# Nanobody mutations against a streptococcal GFA family protein

The site on this GFA family protein from Streptococcus posed a problem of mixed chemistry. Its strands, helices and loops placed aliphatic and aromatic side chains beside acidic, basic and amide groups. A binder had to cover the nonpolar surface while leaving the polar groups with either a partner or access to water.

Target sequence: MIKGSCLCGKVTYEVTELISPIVFCHCSFCRKASSTAFSANALVDLASFQLLSGQEALVIYESSPRKIRHYCKQCHSQLYHTKADMPGQLTLKLGTIDRCDQDLGKLERKHIHDEQTVPWLYSSKINI

Starting nanobody (VHH) sequence: EVQLVESGGGLVQPGRSLTLSCAASGSTSDDDIDGWYRQAPGKQRELVAAIADEYTYYADSVKGRFTISRDNAKNSIYLQMNSLRPEDTALYYCARYDIRRPFLGYWGQGTQVTVSS

All structures and outcomes here were computed from a structural model, so they are plausible predictions that no measurement has verified. Residues are numbered sequentially along each chain, without an antibody numbering scheme.

In the starting design, the binder's CDR3 lay against the target's strands, while CDR2 and its neighbours met the stretch from target Asp85 to Gln89. Each mutant was made from the best design so far, called the incumbent, and compared with it.

## Tyr97His

Tyr97His, in CDR3, decreased predicted affinity, and the starting design remained the incumbent. The tyrosine had rested against target Leu46 and formed a hydrogen bond to the backbone of target Gly88. Histidine only grazed Leu46 and lost the bond, probably because its smaller ring could not span the same distance.

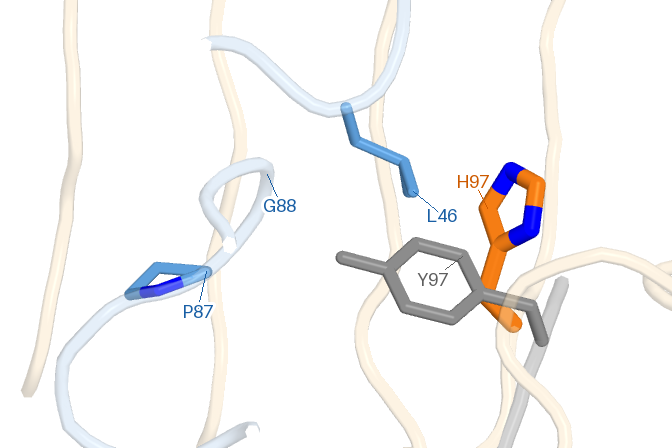
Tyr97His with target Leu46, Pro87 and Gly88, showing the old side chain in gray, the new one in orange and target residues in blue. Dashes in these pictures mark polar contacts in a single prediction; the text follows the consensus of the predictions, so the two can differ.

## Asp31Trp

The CDR1 mutation Asp31Trp left predicted affinity about the same and was not kept. Aspartate had made only marginal contact with target Arg66, whereas tryptophan lay against target Glu62 and Ile68. Binder Ile33 also gained contact with target Ala84. However, binder Arg100 lost its salt bridge to target Glu62, and binder Tyr57 lost its packing against target Gln89. The gains and losses may have cancelled.

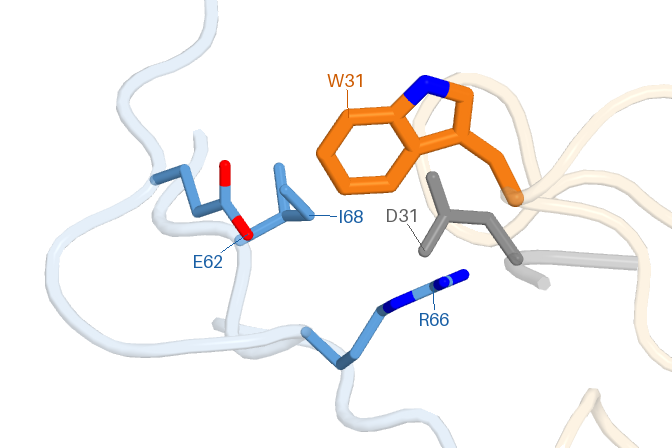
Asp31Trp with target Glu62, Arg66 and Ile68.

## Asp31Tyr

Asp31Tyr was predicted to boost binding, and this mutant became the incumbent. In place of aspartate's glancing contact, the tyrosine packed against target Glu62, Arg66 and Ile68 and hydrogen-bonded to Glu62. Binder Arg100 again lost its salt bridge to that glutamate. Tyrosine plausibly suited this patch because its ring covered the nonpolar parts of the side chains while its hydroxyl offered the carboxylate a replacement partner.

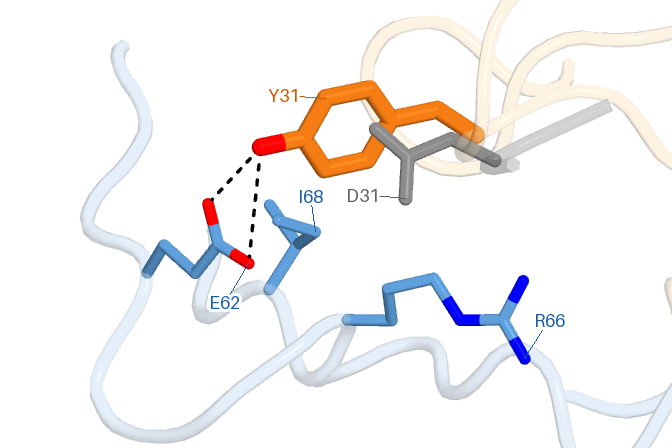
Asp31Tyr with target Glu62, Arg66 and Ile68.

## Asp30Ser

Predicted affinity was essentially unchanged by Asp30Ser in CDR1, so the incumbent stood. Aspartate had only brushed target Arg66, and the serine mutant formed a hydrogen bond to it through the backbone. A bond of this kind may add little when it merely replaces one to water.

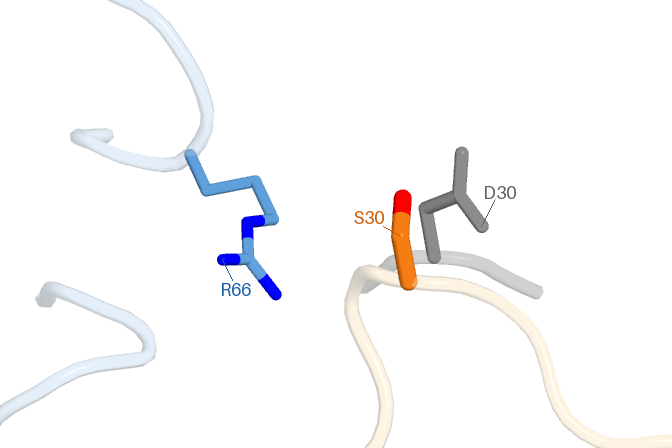
Asp30Ser with target Arg66.

## Tyr57Trp

In CDR2, Tyr57Trp made no appreciable difference to predicted binding and was set aside. The incumbent's tyrosine lightly touched target Pro87 and Gln89. Tryptophan settled more fully against Pro87, as did the binder's framework residue Leu47. Aromatic rings often pair well with proline, and the contacts did not explain why this brought no benefit.

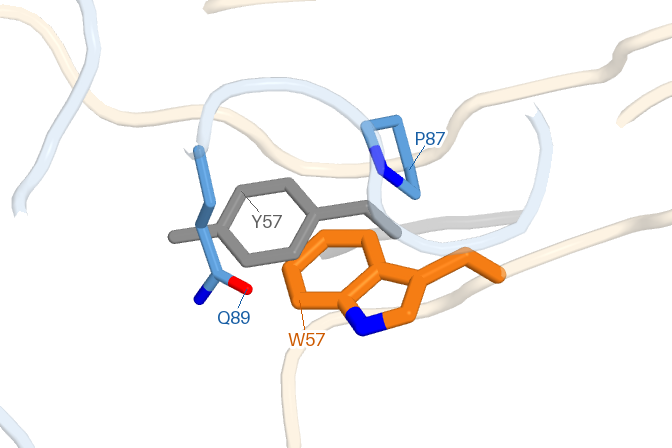
Tyr57Trp with target Pro87 and Gln89.

## Asp30Lys

With Asp30Lys, predicted affinity held level, and aspartate was retained. Both the old and new side chains made only fleeting contact with target Arg66. Tolerance of a charge reversal near an arginine suggested that this CDR1 position lay at the solvated edge of the interface.

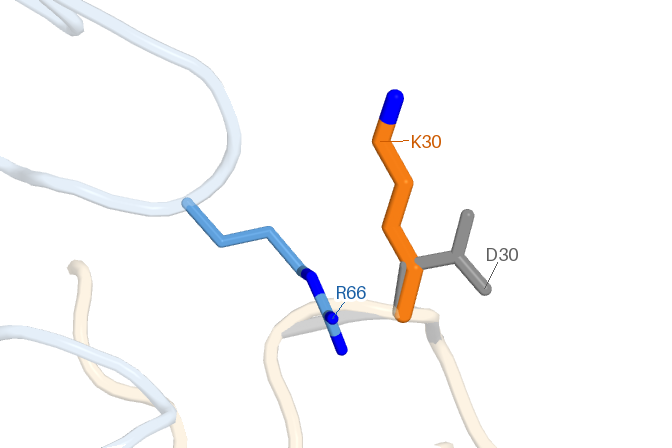
Asp30Lys with target Arg66.

## Ala52Gln

Ala52Gln, in CDR2, was predicted neither to boost nor to diminish binding, and it was not carried forward. Alanine had scarcely reached target Ala84. Glutamine packed against it and added a hydrogen bond to target Arg66, but the cost of ordering and desolvating a flexible amide side chain may have offset those contacts.

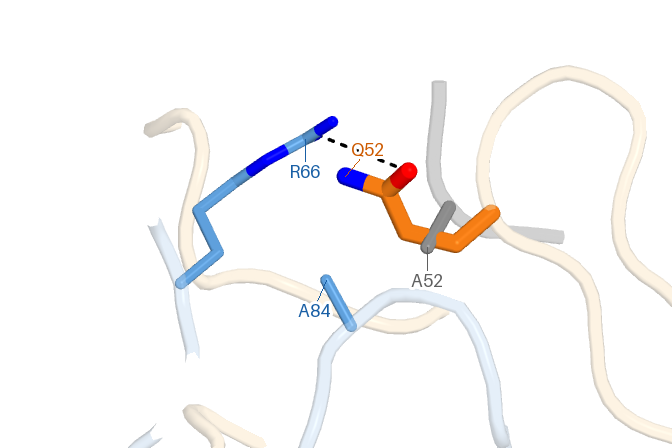
Ala52Gln with target Arg66 and Ala84.

## Phe103Tyr

Predicted affinity increased with the CDR3 mutation Phe103Tyr, making Asp31Tyr + Phe103Tyr the incumbent. Phenylalanine had sat against target Leu46, Phe49 and Leu51, whereas tyrosine contacted target Leu51, Gln55 and Leu58. New packing also appeared between binder Leu47 and target Pro87, binder Tyr97 and target Gly88, and binder Pro102 and target Thr82.

A ring with a polar tip may have fitted this border of leucines and glutamine, although no hydrogen bond from the hydroxyl was seen. The benefit could also have come from closer seating elsewhere.

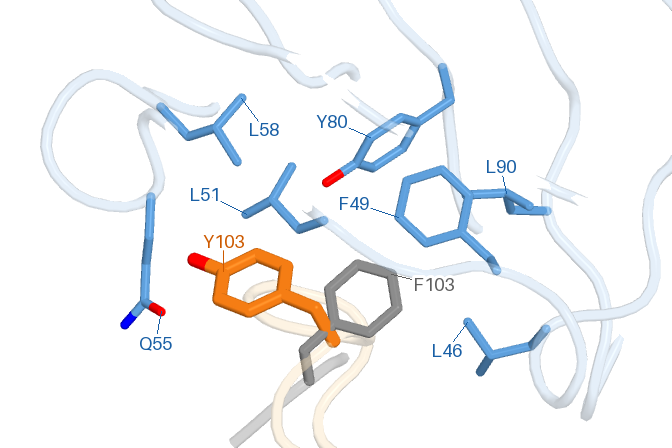
Phe103Tyr with target Leu46, Phe49, Leu51, Gln55, Leu58, Tyr80 and Leu90.

## Tyr31Glu

Tyr31Glu was predicted to diminish binding and was dropped. Glutamate formed a salt bridge with target Arg66, and binder Arg100 recovered its bridge to target Glu62. Gone were the tyrosine's hydrogen bond to Glu62 and its packing across target Glu62, Arg66 and Ile68. The ion pairs apparently could not make up for that loss.

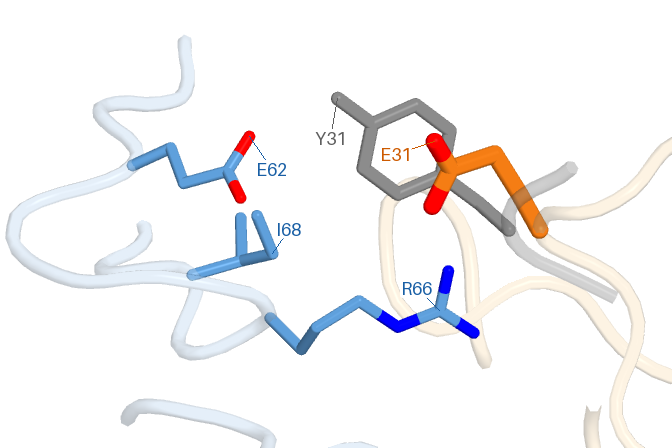
Tyr31Glu with target Glu62, Arg66 and Ile68.

## Pro102Leu

The CDR3 mutant Pro102Leu showed a decrease in predicted affinity, leaving the incumbent in place. Proline had nestled against target Leu46, His70 and Thr82, and leucine exchanged the His70 contact for target Tyr80. Binder Leu47 shifted from target Pro87 to Gly88, while binder Tyr97 stopped packing against that glycine. Proline restricts the backbone, so replacing it may have disturbed a loop shape that fitted the site.

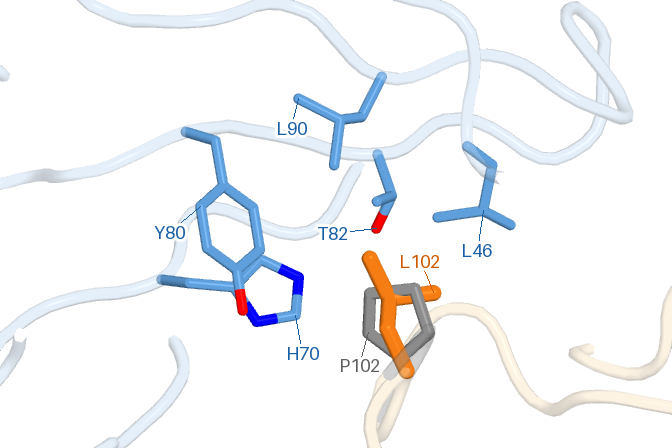
Pro102Leu with target Leu46, His70, Tyr80, Thr82 and Leu90.

## Tyr97Ser

Tyr97Ser decreased predicted affinity and was not adopted. The tyrosine had packed against target Leu46 and Gly88 and bonded to the Gly88 backbone, but serine made no lasting contact with the target. Together with the histidine mutant, this suggested that the position needed the reach and surface of a large ring.

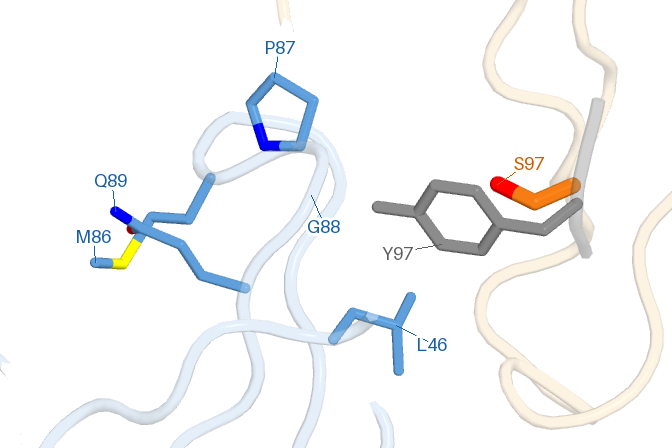
Tyr97Ser with target Leu46, Met86, Pro87, Gly88 and Gln89.

## Tyr31Lys

Predicted binding was diminished by Tyr31Lys, so tyrosine stayed. Lysine paired with target Glu62 in a salt bridge but did not reproduce the ring's packing on target Glu62, Arg66 and Ile68. Binder Tyr97 also lost its packing against target Gly88. As with glutamate, matching a single charge seemed less useful than covering the patch.

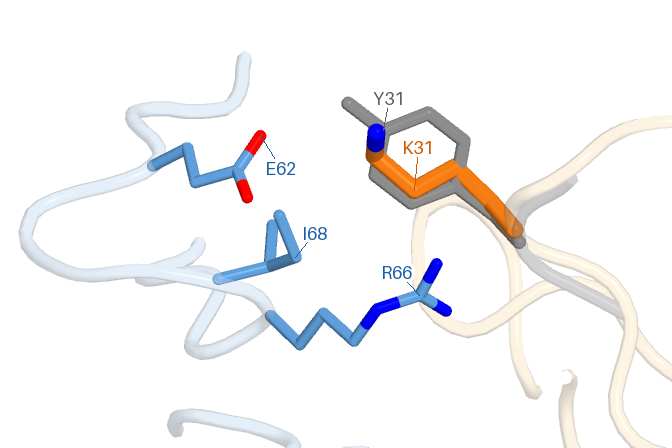
Tyr31Lys with target Glu62, Arg66 and Ile68.

## Pro102Asn

Pro102Asn caused a large decrease in predicted affinity and was discarded. The mutant could not be placed reliably on the target, so no new contacts could be compared with proline's packing on target Leu46, His70 and Thr82. One possible reading is that asparagine gave up both backbone rigidity and nonpolar surface, whereas leucine had preserved the latter.

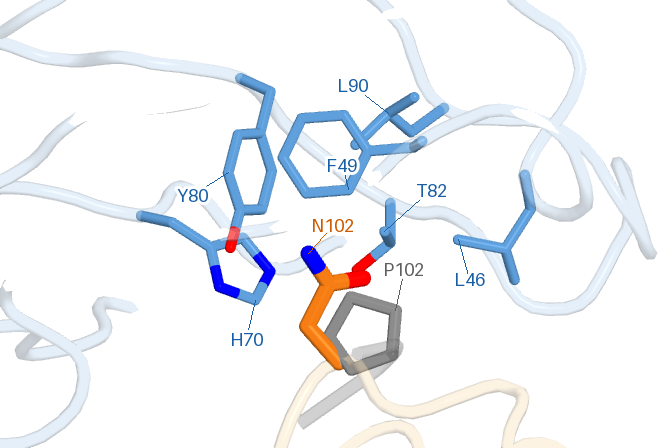
Pro102Asn, laid onto the earlier design's pose, with target Leu46, Phe49, His70, Tyr80, Thr82 and Leu90.

## Tyr31Ser

For Tyr31Ser, predicted affinity decreased, and the incumbent was unchanged. Serine only skimmed target Arg66, losing the tyrosine's packing and its hydrogen bond to target Glu62, although binder Arg100 regained its salt bridge there. A hydroxyl alone appeared insufficient without a ring to carry it to the target.

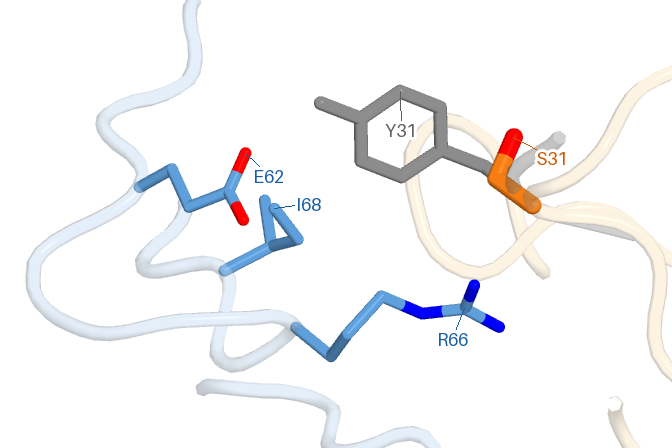
Tyr31Ser with target Glu62, Arg66 and Ile68.

## Ile99Leu

Ile99Leu, in CDR3, increased predicted affinity and joined Asp31Tyr + Phe103Tyr in the incumbent. Leucine preserved the backbone hydrogen bonds to target His70 and Thr82 and the packing on target Arg66, Lys83 and Ala84, while trading side-chain contact with target Ile68 for Thr82.

Elsewhere, binder Asp30 gained a salt bridge to target Arg66, binder Ile33 moved from target Ala84 to Leu46, and binder Tyr37 met target Ala47. Binder Leu47 lost its packing on target Pro87, and binder Tyr97 lost its hydrogen bond to target Gly88. Moving the side-chain branch away from the backbone may have let the binder settle differently, but no single contact could be credited.

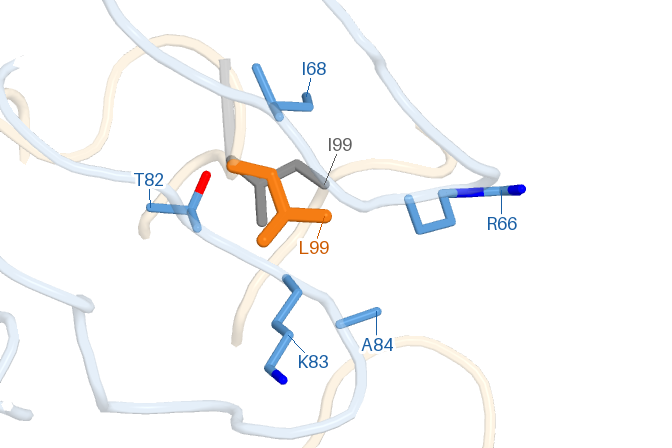
Ile99Leu with target Arg66, Ile68, Thr82, Lys83 and Ala84.

## Tyr103Trp

Tyr103Trp had little effect on predicted affinity and was not kept. In this incumbent, tyrosine lay against target Phe49, Leu51, Gln55 and Leu58, and tryptophan contacted the same residues. The patch seemed to accept either aromatic side chain bearing a polar group, with no reward for extra bulk.

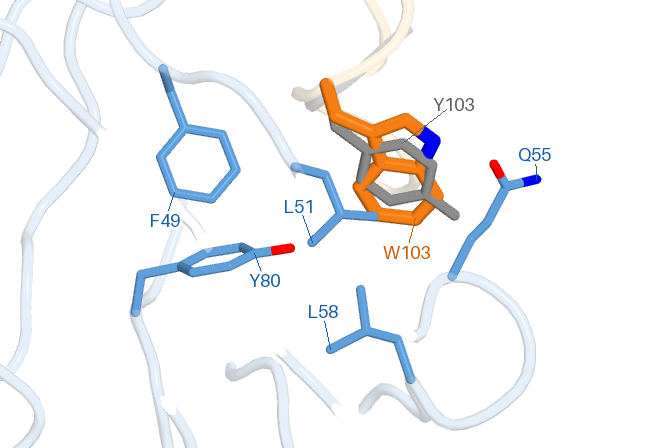
Tyr103Trp with target Phe49, Leu51, Gln55, Leu58 and Tyr80.

## Asp31Tyr + Ile99Leu + Phe103Tyr

The best design overall was Asp31Tyr + Ile99Leu + Phe103Tyr. Its predicted affinity was far higher than that of the starting nanobody, and its interface was modelled with confidence.

Final sequence: EVQLVESGGGLVQPGRSLTLSCAASGSTSDYDIDGWYRQAPGKQRELVAAIADEYTYYADSVKGRFTISRDNAKNSIYLQMNSLRPEDTALYYCARYDLRRPYLGYWGQGTQVTVSS

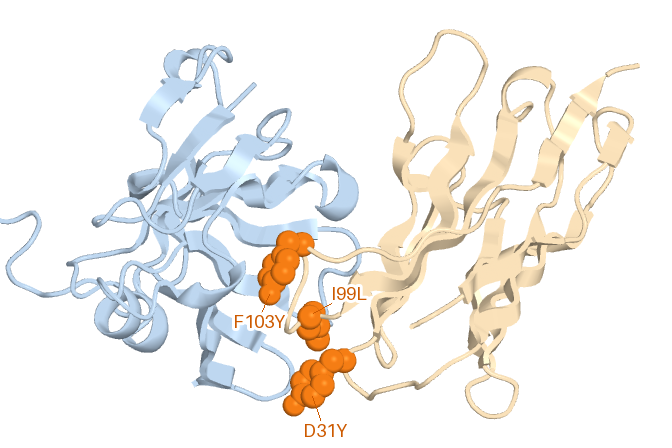
The whole final complex, with the target in pale blue, the binder in pale orange and the side chains that differ from the start as orange spheres.

## What the target wanted from a binder

The predictions favored an interface carried by CDR3 and supported by position 31 in CDR1. At binder position 31 they favored tyrosine, which both covered target Glu62, Arg66 and Ile68 and hydrogen-bonded to the glutamate. In CDR3 they favored a large ring at 97 against target Leu46, leucine over isoleucine at 99 with its backbone bonded to target His70 and Thr82, and proline at 102. At binder position 103, tyrosine was preferred to phenylalanine, and tryptophan did about as well as tyrosine.

The predictions argued against charged or small side chains at binder position 31, smaller ones at 97, and replacement of Pro102, especially by polar asparagine. The mutations tried at binder positions 30, 52 and 57 were tolerated but brought no gain. Across the site, they favored well-fitted packing and did not reward giving it up for a salt bridge.